Editing a nanobody against a MerR family transcriptional regulator from Bacillota

Target sequence: MTQYTSGQFAKLANATLRTIRYYDKEGLLKPSFVASNGFRFYNDNDLIKLQQILLFKYLGFSLAEIKSMNLNDVDPLTLSNALFVQKKMVEEKIG

Starting nanobody, numbered sequentially rather than by an antibody scheme: QVQLQESGGGLVQPGGSLRLSCAASGTIDELDNMGWYRQAPGKERELVASISDEGTTYYAESVEGRFTISRDNVKNTLYLQMNSLKPEDTAMYYCRDYNDNSWGQGTQVTVSS

The predicted pose of the binder on its target:
């Protein structure tokens, strides 16, 4: 099982270490393992979750909204529905 | 790549103190998980102390209570305060950045009468 330190994980996702620490602190994305020396480790499944979080943040969702989505099990239909709702909100603002 | 440069080593009498510094430079935003290792002649490199990115510390049993690892995230510098030094602490001391698996070039600590 591949494990990444917080810094390696941040680099893989093109994110900052500060962002990864913040997501852990807020409960948005927890490390898969914390060693006795306090080193936090993330795996490939966590990378998928991080990419989803970053995508939703880019689309304009708040961190509270993202946290409520339970990204552990986001499927394509759930993602499509979320994007559709966001699109409708933007269209109402324009239209 | 993070570049690491140790300093602060030297010759000290038993019971004395030294403070080692490790300056981190290069493509670095903040210090990640960091550690100090040492290698005595004829021995393998061993972990002395580590500090996580949130500040959790770990010490080898042989140095616990005598050594303190710390860091300054503004200066991107890692420190090792070594108190109550013993002849068996004589070694080349290396700084490590676990993110890049980067090592410094080392600083010599010699504890002798």

All structures and binding effects here were evaluated computationally, not measured.

Mutant 1 combined E30W, S52A and T56N. The binder's E30 had formed salt bridges with target R18 and R21, while S52 had rested against target G38 and F39, and T56 against N37 and G38. The mutant was a weaker predicted hit than the parent sequence, here the starting design. No reliable pose emerged. Removing an acid beside arginines may have hurt, but the edits could not be separated.

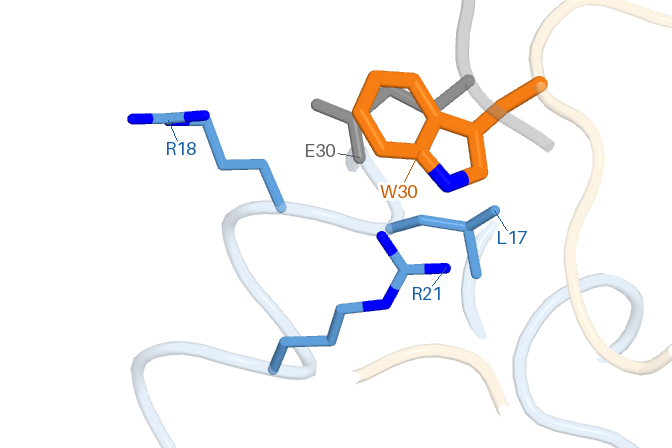
E30W near target L17, R18 and R21, with the old side chain gray, the new one orange and target residues blue. Dashes in these pictures mark polar contacts in a single prediction; the description keeps to bonds found in a majority of the models.

Mutant 2 carried Y98Q and D100E in CDR3, where Y98 had lain against target F39 and D100 had paired with target K11. Compared with the parent sequence, it showed a predicted loss of affinity. The model could not place it with confidence. Since D100E kept its charge, losing the aromatic ring beside F39 seemed the likelier cost.

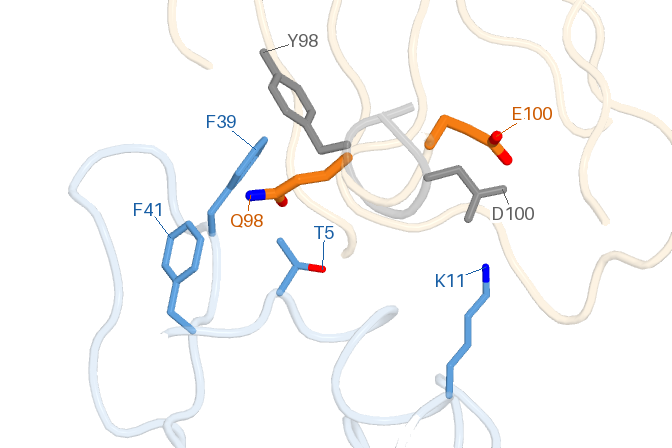
Y98Q and D100E with target T5, K11, F39 and F41.

Mutant 3 made the edits E30D, N33V, M34L and S50I. E30 had paired with target R18 and R21, N33 and S50 had leaned on target F39, and M34 had only grazed it. Predicted affinity afterward was sharply reduced. With no trustworthy pose, there were no contacts to explain why, though simply adding aliphatic groups around F39 had not paid off in this combination.

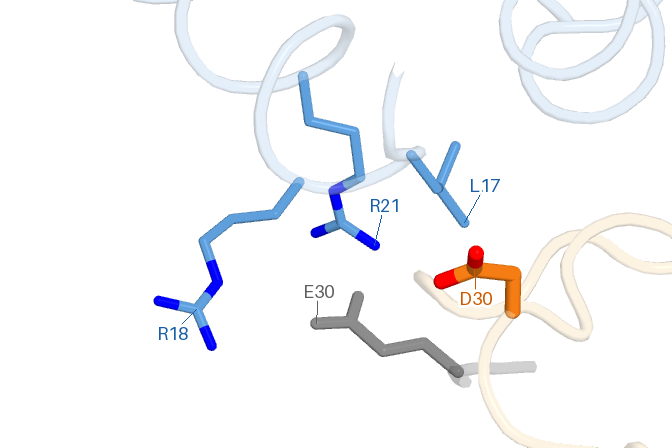
E30D beside target L17, R18 and R21.

Mutant 4 introduced N33Y, S50T, Y98W and N99D. Binder positions 33, 50 and 98 had all touched target F39, while N99 had sat against target G7 and Q8 and hydrogen-bonded to Q8. Taking on these edits improved predicted binding, and this became the parent sequence. Y33 now reached across target T5, F39 and R40, hydrogen-bonding to S6 and the R40 backbone. T50 and W98 stayed on F39, with T50 adding a hydrogen bond to target N37 and W98 a backbone one to Q8. D99 bonded to target T5 and kept its backbone link to Q8. Elsewhere, binder D32 gained a salt bridge to R21, while D53 lost its backbone bond to R21 and E54 let go of R40. Broader aromatic packing anchored by hydrogen bonds probably helped, though no edit could claim the credit alone.

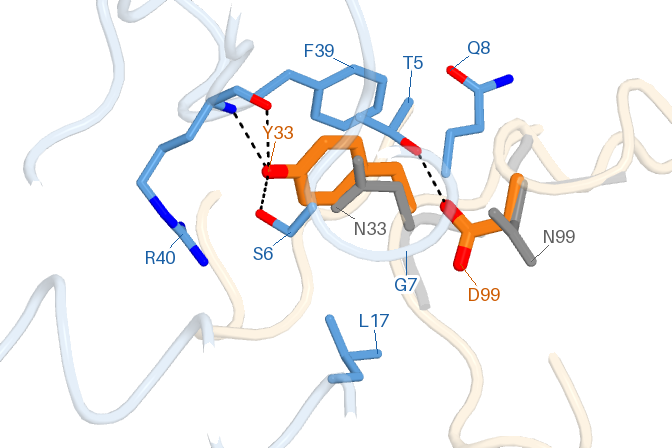
N99D and N33Y among target T5, S6, G7, Q8, F39 and R40.

Mutant 5 combined E30D, T50V and Y58D. E30 had paired with target R21, T50 had touched target F39 and hydrogen-bonded to N37, and Y58 had rested on N37. As a result of the edits, much predicted affinity was lost, and the binder's position became uncertain. Valine has threonine's shape without its hydroxyl, so losing the N37 bond was one plausible cause. The shorter acid at 30 and new charge at 58 were others.

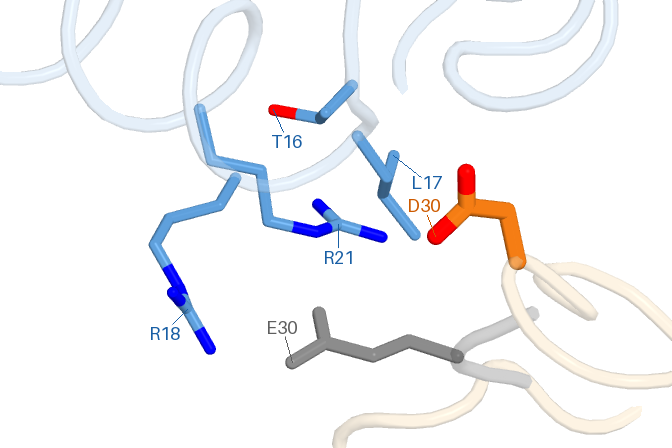
E30D with target T16, L17, R18 and R21.

Mutant 6 carried Y33F, S52F and D100V. Y33 had covered target T5, F39 and R40 and bonded to S6 and the R40 backbone. S52 had sat against target G38 and F39, and D100 had paired with K11. This was a far weaker predicted hit than the parent sequence, with no dependable pose. Phenylalanine lacks tyrosine's hydrogen-bonding hydroxyl, and a ring at 52 may have crowded the target's strand.

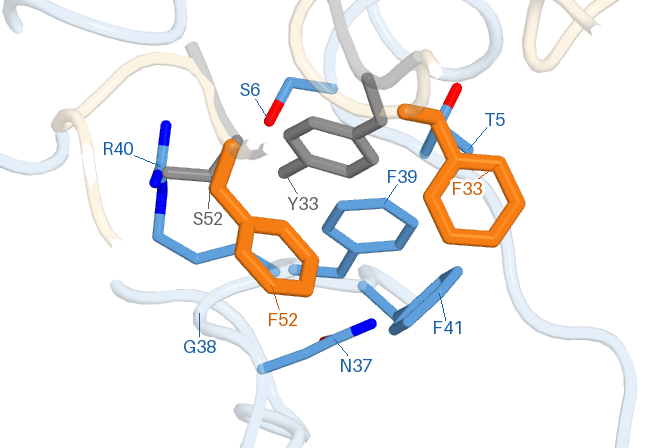
Y33F and S52F, overlaid on the parent's pose, near target S6, G38, F39 and R40.

Mutant 7 brought together Y33F, I51L, E54R and D99N. Y33 had its packing and hydrogen bonds around target S6, F39 and R40, and D99 had bonded to target T5 and Q8. I51 had merely brushed target F39, and E54 target K25 and R40. Relative to the parent sequence, the mutant showed a large predicted loss of affinity and could not be placed reliably. The missing hydroxyl was again a suspect, as was an arginine facing basic residues.

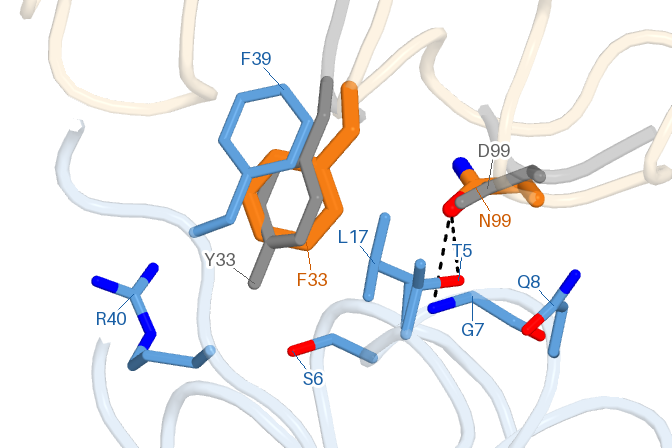
Y33F and D99N with target T5, S6, Q8, F39 and R40.

Mutant 8 made the edits L31A, D32I, Y58D and D99E. L31's backbone had bonded to target R21. D32 had paired with R21, touched L17 and bonded to the target backbone at S6 and G7. Y58 had rested on target N37, and D99 had contacted T5, G7 and Q8. Predicted affinity was greatly reduced. A31 only skimmed L17, I32 made no lasting contact, and D58 stayed on N37. E99 gave up the T5 bond and paired with target K11, which binder D100 released. Although binder E54 regained R40, the polar links lost around the target's N-terminus and R21 probably mattered more.

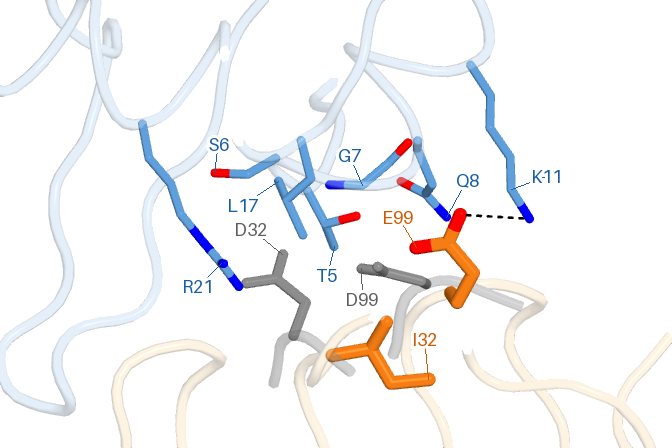
D99E and D32I near target T5, S6, G7, Q8, K11 and R21.

Mutant 9 introduced T50L, S52H, D53W and D99N. T50 and S52 had lined the target's N37 to F39 stretch, D53 had formed salt bridges with target R21 and R40, and D99 had bonded to T5 and Q8. With these edits, the predicted result was a severe loss of binding. No convincing pose was found. Enlarging several CDR2 side chains while removing an acid between arginines could have spoiled both shape and charge complementarity.

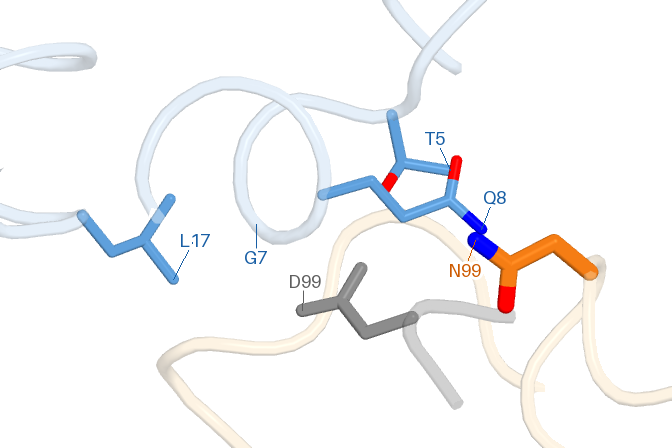
D99N, overlaid on the parent's pose, beside target T5, G7, Q8 and L17.

Mutant 10 paired S52N with Y58S in CDR2. S52 had lain against target G38 and F39, and Y58 against target N37. As a result, predicted affinity was gained, and this became the parent sequence. N52 kept the packing and added a hydrogen bond to the G38 backbone, while S58 still touched N37. Binder E54 recovered its salt bridge with R40, and T56 eased away from G38. Glycine leaves its backbone accessible, which likely suited a short amide, although Y58S may also have contributed.

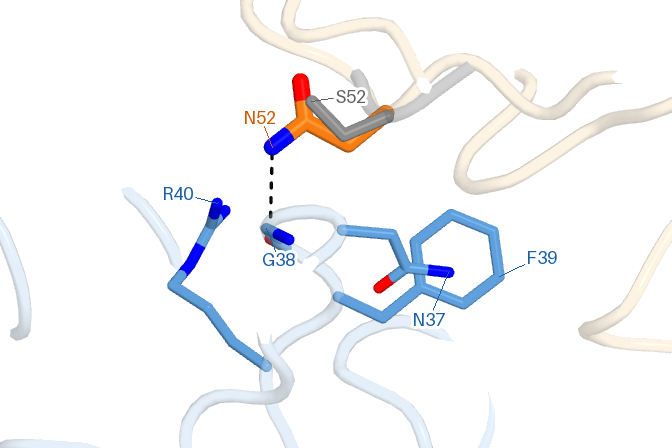
S52N against target N37, G38, F39 and R40.

Mutant 11 carried L31N and N101E. L31 in CDR1 had only grazed target R21, and N101 in CDR3 had made no consistent contact. The mutant was a much weaker predicted hit than the parent sequence. It had no reliable pose, and the sparse original contacts did not explain the drop.

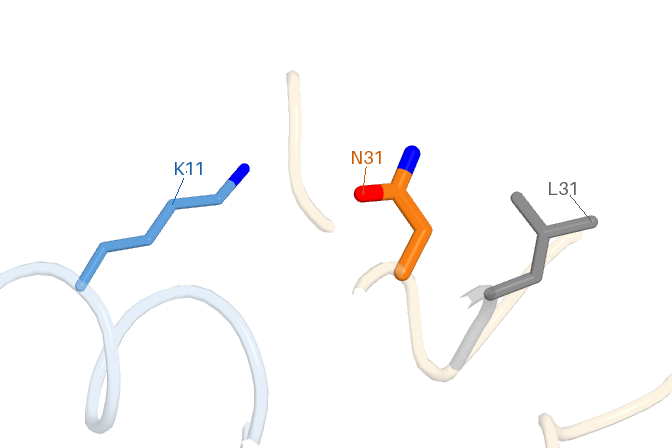
L31N, with target K11 also drawn.

Mutant 12 combined Y33W, N52F and T56L. Y33 had spanned target T5, S6, F39 and R40, N52 had packed on G38 and F39 and bonded to the G38 backbone, and T56 had lightly touched N37 and G38. Against the parent sequence, it showed a steep predicted loss of affinity, and its placement was uncertain. The larger side chains probably fitted poorly, and phenylalanine could not reproduce the amide's hydrogen bond.

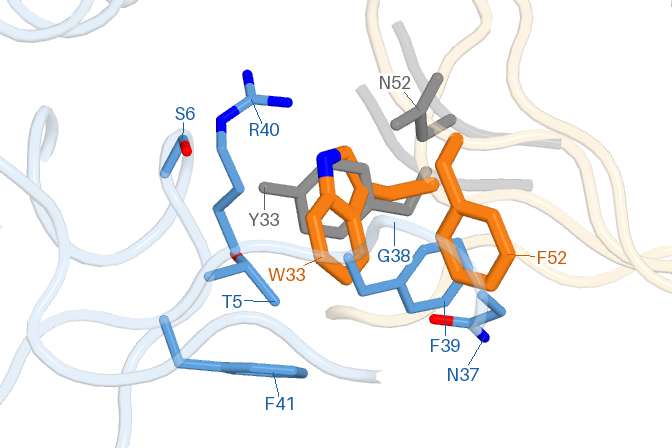
Y33W and N52F, overlaid on the parent's pose, near target S6, G38, F39 and R40.

Mutant 13 made the edits N52G and T56E. N52 had held target G38 and F39, whereas T56 had hardly reached N37 and G38. Predicted affinity afterward was much reduced. G52 retained only a faint contact with F39. E56 paired with target R40, but binder E54 left R40 for R21 and K25. Binder D32 also lost its R21 salt bridge, and W98 its Q8 bond. The new acid apparently just displaced an existing one, while glycine gave up the hold on the strand.

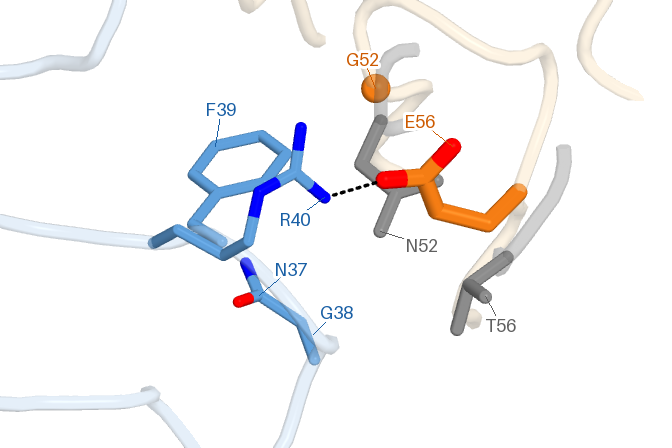
N52G and T56E with target N37, G38, F39 and R40.

Mutant 14 introduced L31V, Y33R, D53A and D99R. L31 had brushed target R21, Y33 had covered T5, F39 and R40, D53 had paired with R21 and R40, and D99 had bonded to T5 and Q8. Taking on these edits caused a major loss of predicted binding and left no credible pose. Replacing acids and adding arginines likely worked against this positively charged surface.

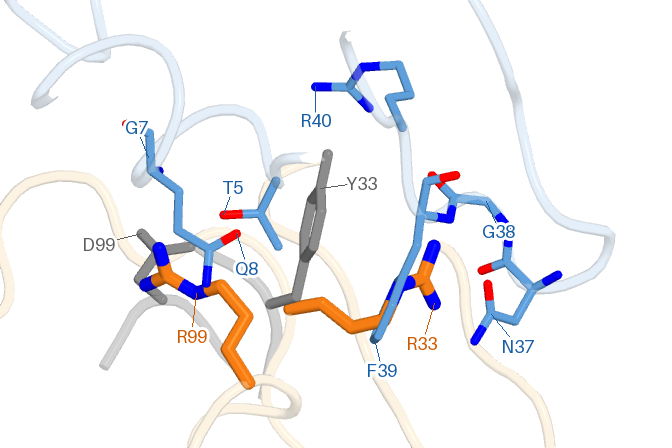
Y33R and D99R, overlaid on the parent's pose, near target T5, Q8, F39 and R40.

Mutant 15 carried S58L and W98M. S58 had touched target N37, and W98 had rested on target F39 with its backbone bonded to Q8. As a result of the edits, predicted affinity was lost. L58 and M98 still touched N37 and F39 respectively, but the Q8 bond disappeared and binder Y33 no longer packed against R40. A rigid ring at 98 may have supported its surroundings better than flexible methionine.

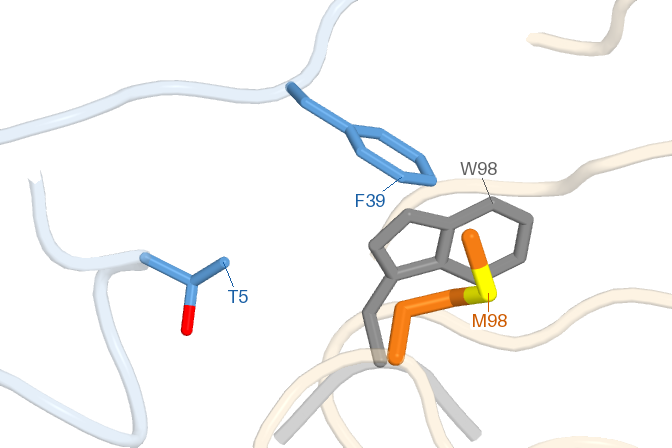
W98M next to target T5 and F39.

Mutant 16 combined D32H and Y33M. D32 had contacted target L17, the G7 backbone and, through a salt bridge, R21. Y33 had packed on T5, F39 and R40 and bonded to S6 and the R40 backbone. This was a weaker predicted hit than the parent sequence. H32 touched L17 and R21, and M33 kept tyrosine's packing partners, but neither retained the polar bonds. Binder D29 and E30 picked up contacts at target L17 and R18, while the E30 and E54 salt bridges broke. Packing alone seemed insufficient at 33.

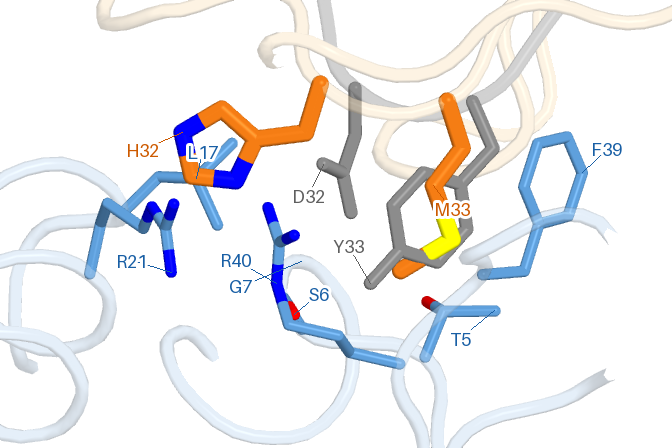
Y33M and D32H among target T5, S6, G7, L17, R21, F39 and R40.

Mutant 17 made the edits L31N, D32N and N101E. L31 had just reached target R21, D32 had engaged target G7, L17 and R21, and N101 had no regular partner. Compared with the parent sequence, it showed a predicted gain in affinity and was kept. N31 packed on L17 and hydrogen-bonded to R21, N32 had no persistent contact, and E101 bonded to target Q8. Binder Y33 added target F41 and the S6 backbone, and D53 regained its backbone bond to R21. The salt bridges from E30 and D100 were lost, as was D99's packing on G7. Only D32N separated this from mutant 11, so it made the difference in that background. Perhaps neutralizing position 32 let N31 take over at L17 and R21.

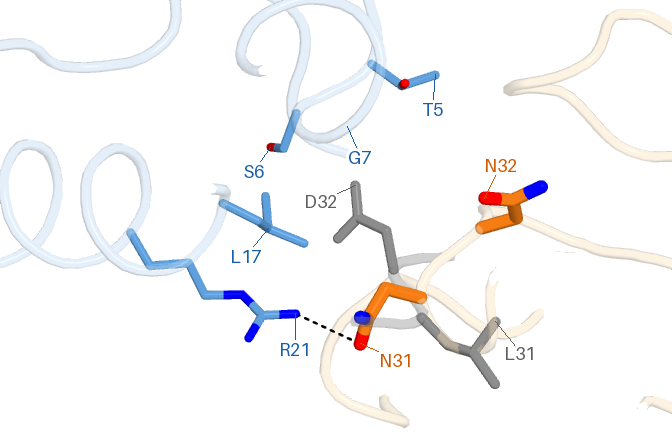
D32N and L31N near target T5, S6, G7, L17 and R21.

Mutant 17 was the best design overall, carrying L31N, D32N, N33Y, S50T, S52N, Y58S, Y98W, N99D and N101E. Its predicted binding was far better than the starting design's, although the modelled interface was only moderately confident.

Final sequence: QVQLQESGGGLVQPGGSLRLSCAASGTIDENNYMGWYRQAPGKERELVATINDEGTTSYAESVEGRFTISRDNVKNTLYLQMNSLKPEDTAMYYCRDWDDESWGQGTQVTVSS

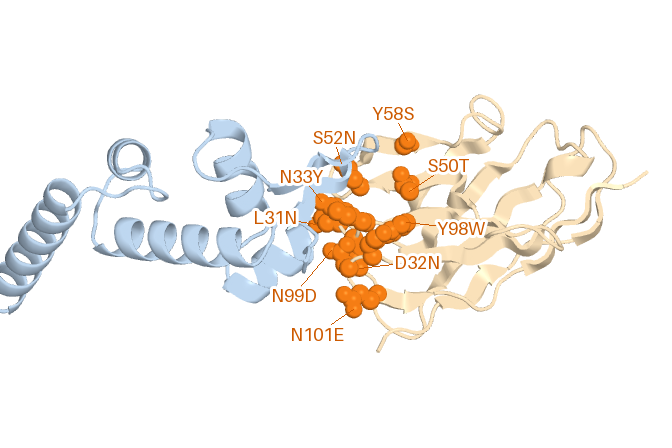
The final complex, with the target pale blue, the binder pale orange and side chains that differ from the start as orange spheres.

For this target, the predictions favored aromatic packing around F39, surrounded by hydrogen bonds. On the binder, that meant tyrosine at 33, reaching target T5, S6 and F39 to F41, and tryptophan at 98. Small polar residues, T50, N52 and S58, suited the target's N37 to F39 stretch. Binder D53 and E54 met target R21 and R40, while D99 and E101 engaged T5 and Q8. N31 served target L17 and R21, but was favored only when accompanied by N32.

The predictions disfavored mutants that replaced Y33, put bulky groups at 50 or 52, removed the side chain at 52, dropped the ring at 98, or added arginines opposite this basic surface. Extra acids were not automatically helpful, and the starting salt bridges from E30 and D100 were dispensable in the final model. Because every mutant combined edits, these preferences applied more securely to combinations than to single residues.